# Minibinder design against a DUF302 domain-containing protein

Target, from an Actinomycetota bacterium: MSKLFPAITAAKSFGVAIPMAQAHDQVLAALHAGGYHHVDDQSAEIKAEHGNTALFVYGTVSGDIAIALAASPSAEYPVSLDVQFHEIEGGTQVVANASYMRPITYMGAPRFGPQARKWHEACDRAITVVVDSCGVPV

Starting design: SKKEAEKAAIKELKKVAKEAVKEVKKAIKKGKSLKEVKKVVRKELQKLSDASYKVKDKVVADKISIKVVMEIAALVKKYKKKLAAEAAAQ

Modelled complex:
């Protein structure tokens, strides 16, 4: 495990003026619409994944990233997402955490450069899906 | 049942995985251009990804899928070397 390269993550905690069950159902629907998979749906927590580790590995090993993206456009930089819901006065607190998904063939996160940046962007996109689904005013 | 659906999804992924390797090998054996072989790879990788998403056990899905993509990458690499060697010999 590499200590020289920090984990690639994104997080946001925010409140919404809707009941917990409604916030949960809106996030769940947005994740399905956004092509998230391996969804683990509990009443107060949703875990999901975006992207495809095998297709990312193909692009890396073959050097032909275009073929991997053509096979699954949403699979370029796999991330995992954990969304927690807590009842609060007047609504729901939503806590979203996204992190890169390490392919089994890698020892750690990308050290730097374009791949690290793309994974940070992928984590940020996952957080944005959660925020937008809760009806937060633009 | 959820257990039966998962077992069927894993079986389908294994079937798609086996067929993906077979189709790439077949295209190479027929002497298709590298461009045509890559089109076959793209098609098979799409089928592989679609089947993998239906398997809820991520460890199982990744193990099957990564093995197949590594094998396909190796087949294409070997074919590229063969074609390069044939061109140099002419």
């Amino acid at each position: 495990m590499s200590k020289l390269f920090p984990a690639i993550t994104a997080a946001k905690s925010f409140g919404v003026a809707i009941p917990m069950a409604q916030a949960h159902d809106q996030v769940l629907a947005a994740l399905h619409a956004g092509g998230y998979h391996h969804v683990d749906d509990q009443s107060a927590e949703i875990k999901a994944e975006h992207g495809n580790t095998a297709l990312f590995v193909y692009g890396t090993v073959s050097g032909d990233i275009a073929i991997a993206l053509a096979a699954s456009p949403s699979a370029e930089y796999p991330v995992s997402l954990d969304v927690q819901f807590h009842e609060i006065e007047g609504g729901t607190q939503v806590v979203a955490n996204a992190s890169y998904m390490r392919p089994i063939t890698y020892m750690g996160a990308p050290r730097f450069g374009p791949q690290a940046r793309k994974w940070h962007e992928a984590c940020d996109r996952a957080i944005t899906v959660v925020v937008d689904s809760c009806g937060v005013p633009v | 049942s959820k257990k039966e659906a998962e077992k069927a999804a894993i079986k389908e992924l294994k079937k798609v995985a086996k067929e993906a390797v077979k189709e790439v090998k077949k295209a190479i054996k027929k002497g298709k251009s590298l461009k045509e072989v890559k089109k076959v790879v793209r098609k098979e990788l799409q089928k592989l990804s679609d089947a993998s998403y239906k398997v809820k056990d991520k460890v199982v899905a990744d193990k099957i899928s990564i093995k197949v993509v590594m094998e396909i990458a190796a087949l294409v690499k070997k074919y590229k070397k063969k074609l390069a060697a044939e061109a140099a010999a002419q």

All structures and effects described here were predicted by computation, and real binding may differ.

## Binder helix 2 and its neighbours

In trial 1, when Q46E, K56N and S65A were applied, contact with the target was predicted to weaken sharply relative to the template (the best design so far, here the starting design). Binder Q46 had rested against target A71, while K56 and S65 only grazed the target. The variant could not be placed reliably, leaving the cause unclear, and it was dropped.

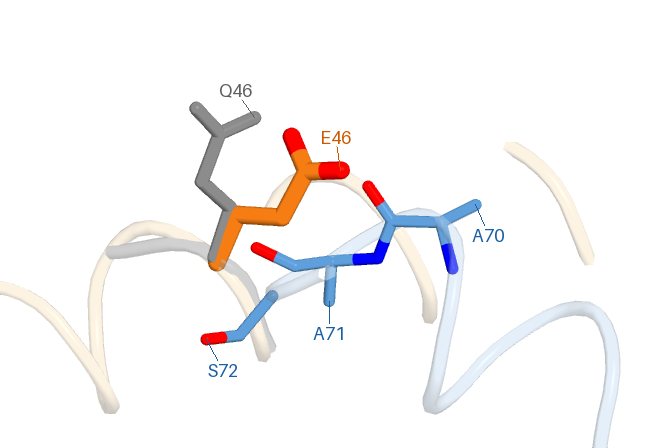
Q46E overlaid on the template's pose near target A70, A71 and S72, with the old side chain gray, the new one orange and target residues blue. These views use one predicted model apiece and draw its polar contacts as dashes; a bond that most other predictions lack is treated as absent in the text.

Once L45Y, K56M and K58D were introduced in trial 2, the design became a much weaker predicted binder, with no dependable pose, and was discarded. Binder L45 had nestled against target L55 and Y58, where tyrosine may have been too bulky. K58D also put an acid where lysine had lain against target H38 and the acidic E49.

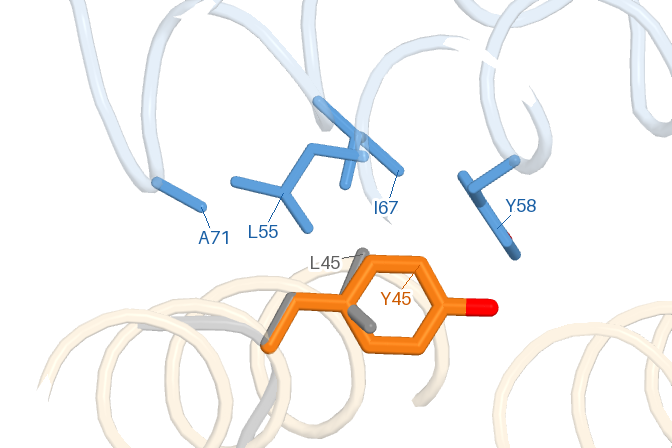
L45Y overlaid on the template's pose beside target L55 and Y58.

For predicted binding, K38I, L45D and Q46V in trial 3 were very harmful. No convincing complex formed, and the template stayed. Isoleucine could not keep binder K38's salt bridge to target D64, and aspartate at 45 would have pressed a charge against the hydrophobic target L55.

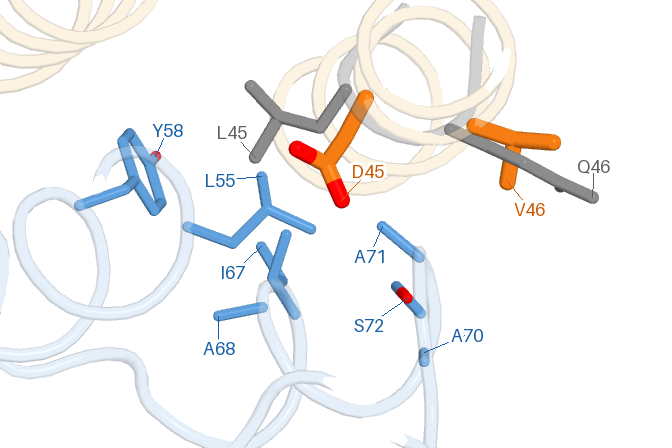
L45D and Q46V overlaid on the template's pose near target L55, Y58 and A71.

With L45V, S49A and S52E in trial 4, contact was expected to weaken greatly. The placement was again uncertain, and the changes were dropped. Valine may have been too short to replace binder L45, while the other changes removed serines that had touched target L55 and hydrogen bonded to target N52, respectively.

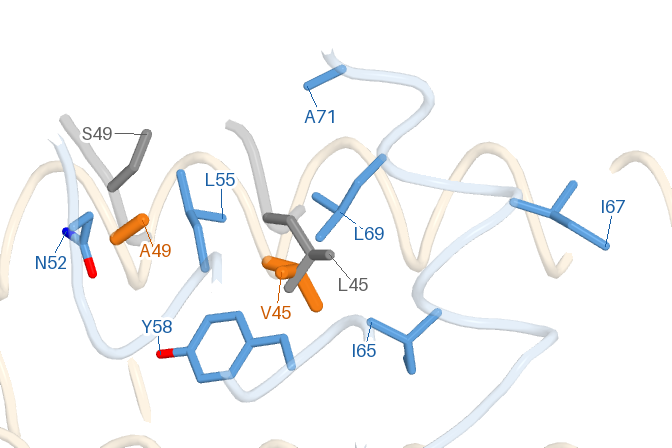
L45V and S49A with target N52, L55 and Y58.

## The connecting loop and helix 3

Once K38L, K58V and I66G were made in trial 5, the design became a weaker predicted binder and was set aside. Binder L38 met target A68 instead of pairing with D64, V58 only brushed target I104, and G66 gave up isoleucine's packing on target A54 and I104. The binder shifted, gaining some packing along helix 2 but losing loop contacts with target H37 and H38.

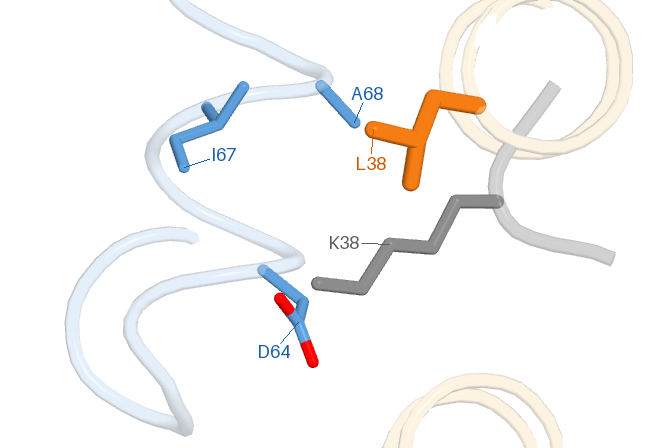
K38L with target D64, I67 and A68.

In trial 6, Y53L, K56D and A73N badly hurt predicted binding, gave no reliable pose and were not kept. Binder Y53 had lain against target H37 and N52 and hydrogen bonded to S72, a bond leucine's side chain cannot make. A73N placed a larger, polar group where alanine had sat against target Y58.

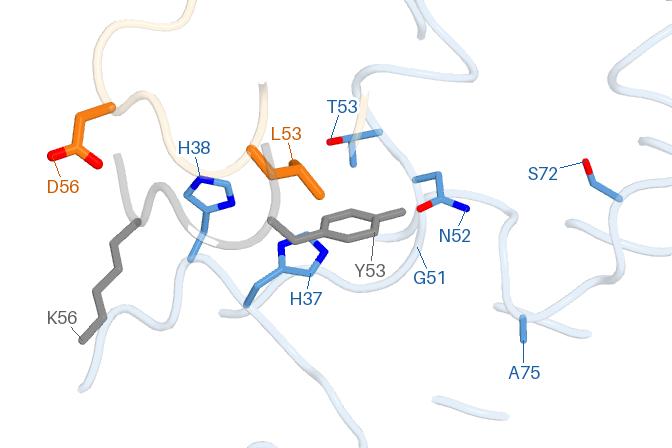
Y53L and K56D near target H37, H38, N52 and S72.

When D50E, S52P and I66T were applied in trial 7, contact was predicted to strengthen, and this variant became the template. The changed residues did little directly: binder E50 grazed target H37, P52 lost serine's bond to target N52, and T66 lost isoleucine's packing. The loop's backbone bond to target H38 also went. However, binder R42 and Q46 gained backbone hydrogen bonds with target N52, and R42 bonded to target S72. Proline restricts the backbone, so a reshaped loop may have seated helix 2 better, though no change was tested alone.

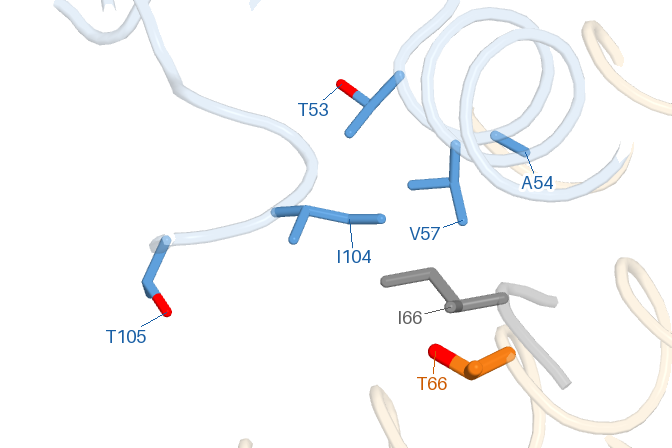
I66T with target A54, V57 and I104.

Once E50D, P52S and M70F were introduced in trial 8, the design became a far weaker predicted binder and was dropped. Binder D50 no longer reached target H37, but S52 made a backbone bond to target H38, F70 packed against target V61, and binder Y53 bonded to target T53. These gains did not explain the decline, though two of trial 7's changes had been undone.

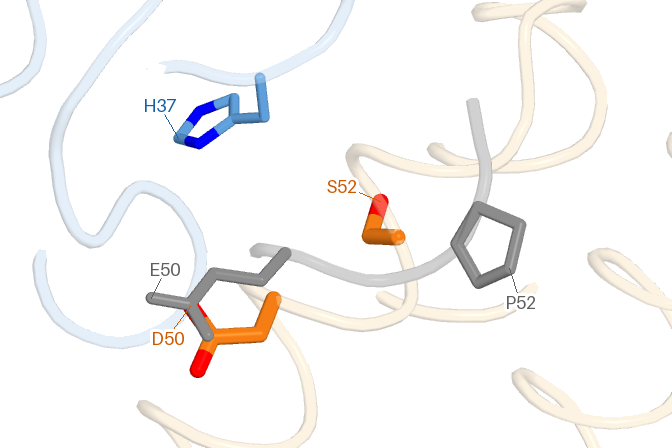
E50D and P52S near target H37.

## Around target N52 and H37

For predicted binding, R42V, E50D and K58Q in trial 9 were strongly detrimental, so the template stood. Binder R42 had bonded to target N52 and S72, formed a salt bridge with E76 and packed against L55. Valine kept only the packing, and binder Q46 and S49 lost bonds too, suggesting that arginine supported a wider network. Binder Q58 traded a salt bridge with target E49 for a hydrogen bond to target R102, and D50 made no lasting contact.

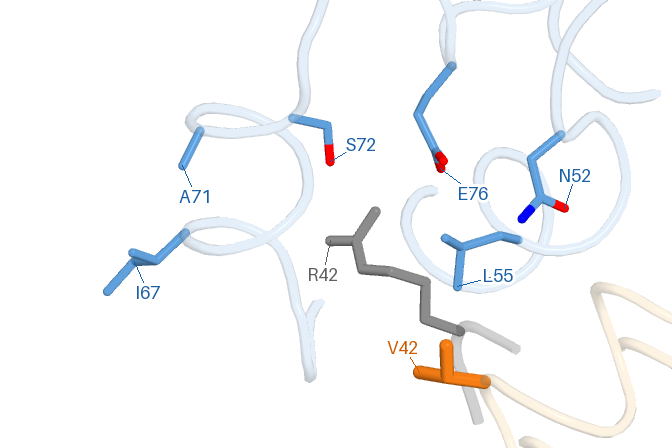
R42V with target N52, L55, S72 and E76.

With R42N, Q46E and E50F in trial 10, contact was expected to weaken sharply. The variant had no trustworthy pose and was discarded. Asparagine lacks the reach and charge that had paired binder R42 with target E76. Glutamate, unlike the Q46 amide that had met target N52, normally cannot donate a side-chain hydrogen bond.

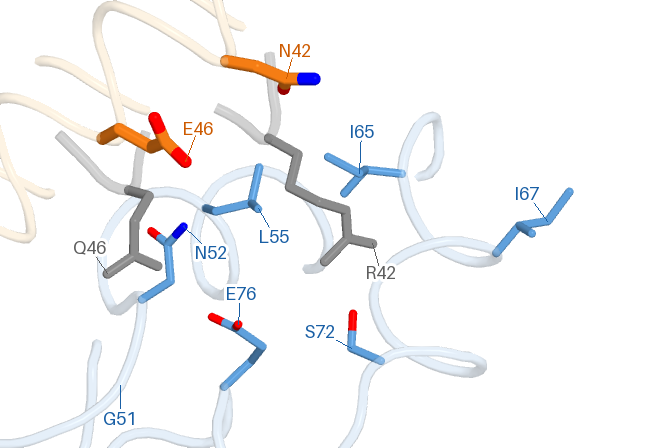
R42N and Q46E with target N52, S72 and E76.

Once R42A, E50D and Y53R were made in trial 11, the design became a much weaker binder in the model and was not kept. Binder A42 merely skimmed target L55, I67 and A71. Binder D50 and R53 both bonded to target H38, but tyrosine's packing on target H37 and V39 disappeared. The pose moved and binder Q46 and S49 lost contacts with target N52, again consistent with R42 steadying this region.

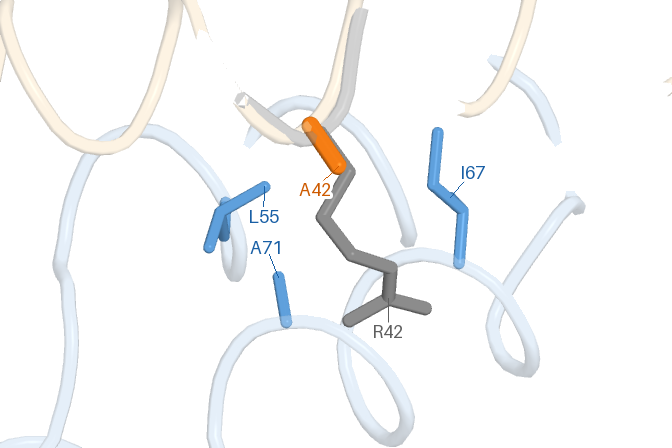
R42A near target L55, I67 and A71, with the old binder overlaid on the new pose.

In trial 12, E50R, Y53H and I72R were very damaging to predicted binding and were dropped. With no reliable complex, only the former contacts offered clues. Histidine would cover less of target H37, H38 and V39 than binder Y53 had, and I72R put a charge where isoleucine had packed against target Y58.

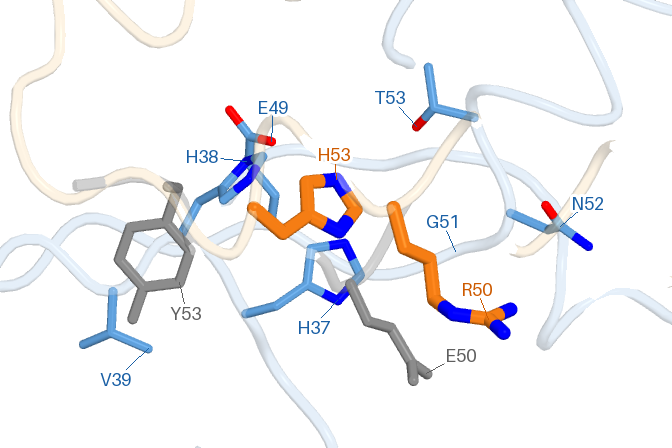
Y53H and E50R overlaid on the template's pose near target H37, H38 and V39.

When S49R, V69Y and V76W were applied in trial 13, contact was predicted to weaken greatly, and the template was retained. No pose was convincing, possibly because of crowding. Binder S49 had bonded to target N52 and the backbone of T53 and A54, a close fit for which arginine seemed too large. The new aromatics both replaced valines beside target Y58.

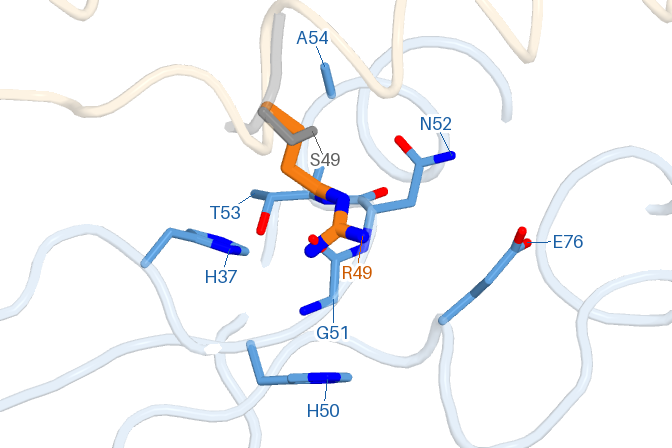
S49R overlaid on the template's pose near target N52, T53 and A54.

## The edges and centre of the interface

Once A61K, D62S and A85K were introduced in trial 14, the design became a tighter predicted binder and took over as the template. Neither new lysine held a target contact, and binder S62 only grazed target I104. Elsewhere, binder K80 gained a salt bridge with target D64, while binder V69 lost its contact with target A54. All three changes made the binder more positive, which may have suited the target's acidic residues.

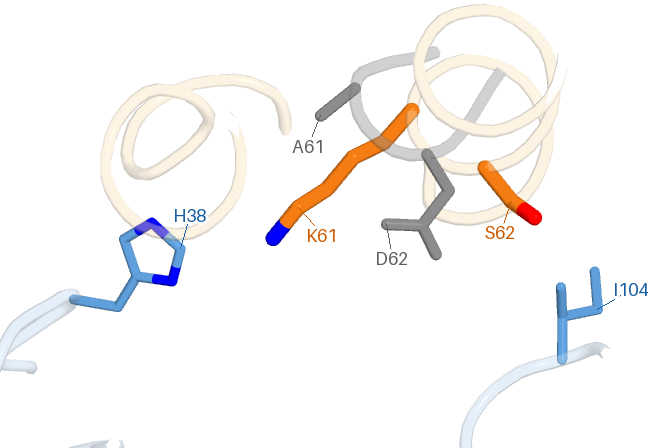
D62S and A61K near target H38 and I104.

For predicted binding, L45T, S49R and S62N in trial 15 were severely harmful. They left no dependable pose and were discarded. Threonine is smaller and more polar than binder L45, which had packed against target A54, L55 and Y58. As in trial 13, arginine displaced the compact serine that bonded to the target backbone.

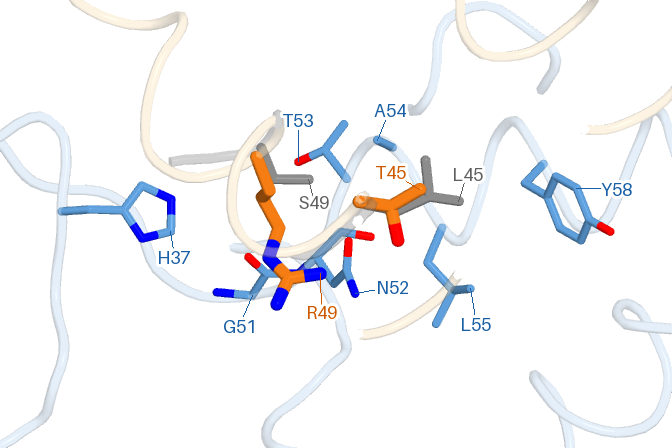
S49R and L45T overlaid on the template's pose near target N52, A54, L55 and Y58.

With Q46D, A51H and K80L in trial 16, contact was expected to weaken steeply. The binder's position was uncertain, and the template stayed. Aspartate probably could not replace binder Q46's bonding around target G51 and N52, histidine added bulk near target H38, and leucine could not keep the salt bridge to target D64.

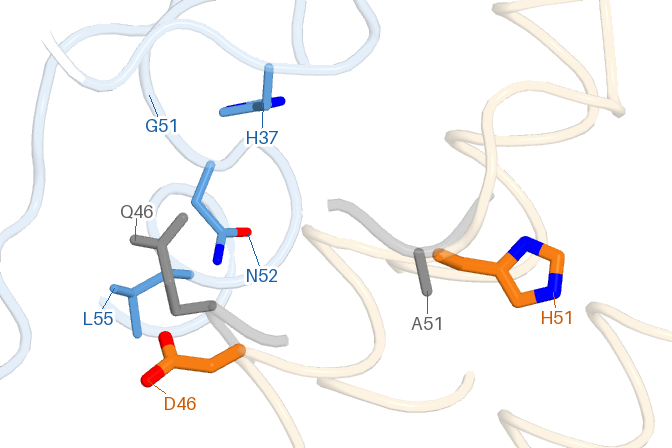
Q46D and A51H with target H37, G51 and N52.

Once V55K, V68A and M70F were made in trial 17, the design became a tighter predicted binder and the new template. None of the replaced residues had held a steady contact. Binder K55 now formed a salt bridge with target D40, despite the nearby positive charge of target K47, and F70 packed against target V61, while A68 stayed off the target. Binder Y53 and K61 also gained hydrogen bonds to target E49 and H38, respectively. M70F had appeared in the much poorer trial 8 variant, so it did not guarantee a gain.

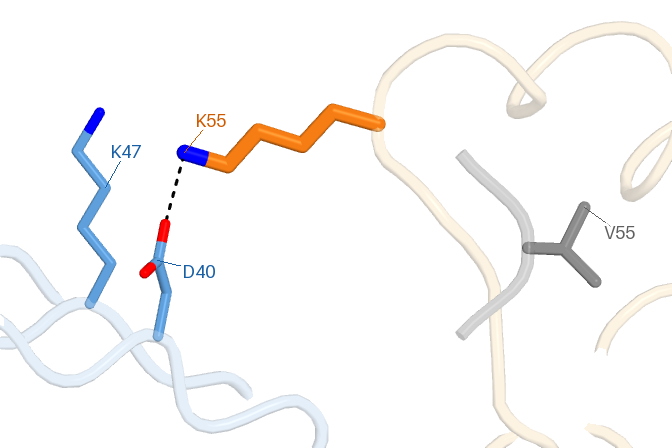
V55K near target D40 and K47, with the old binder overlaid on the new pose.

In trial 18, P52S, K55V and F70M were very harmful to predicted binding and were dropped. Binder M70 still packed against target V61, but V55 lost the salt bridge to target D40 and S52 made no lasting contact. The pose shifted, costing binder Q46 its bonds with target G51 and N52, and R42 its packing on target L55. As in trial 8, removing the proline accompanied a large decline, hinting that loop shape mattered.

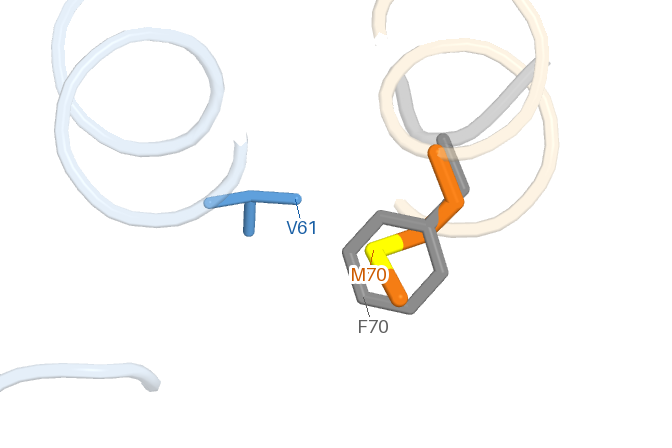
F70M beside target V61.

## What the predictions favor

The best design came from trial 17. It had a confidently modelled interface and was predicted to bind far better than the start, carrying D50E, S52P, V55K, A61K, D62S, I66T, V68A, M70F and A85K.

Final design: SKKEAEKAAIKELKKVAKEAVKEVKKAIKKGKSLKEVKKVVRKELQKLSEAPYKKKDKVVKSKISTKAVFEIAALVKKYKKKLAKEAAAQ

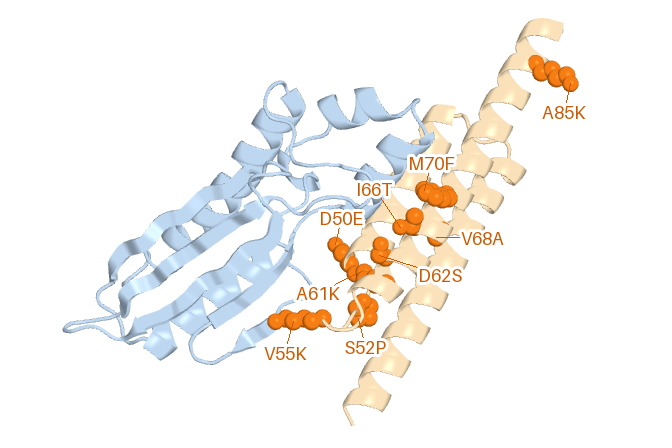
The final complex, with the target pale blue, the binder pale orange and side chains that differ from the start as orange spheres.

Because changes always came in groups, the preferences at single positions are inferences. The predictions favored a well-fitted hydrophobic cover for the target helix bearing A54, L55, V57, Y58 and V61. Binder L45 lay at its centre, supported by V41, L48, V69, F70, I72 and A73.

Beside it, target N52 and its neighbours were best served by a long, positive R42 that also reached target S72 and E76, a neutral amide at binder 46 and a small hydroxyl at binder 49. In the loop region, the predictions favored binder E50 against target H37, proline at 52, and tyrosine at 53 against target H38 and E49. At the edges, binder lysines 55, 61 and 80 met target D40, H38 and D64, respectively.

The changes to avoid, judging by the predictions, were resizing or adding polarity to binder L45, shortening R42, placing an acid at 46, enlarging S49, replacing Y53, reverting E50 or P52, and crowding target Y58 with bulky or charged side chains.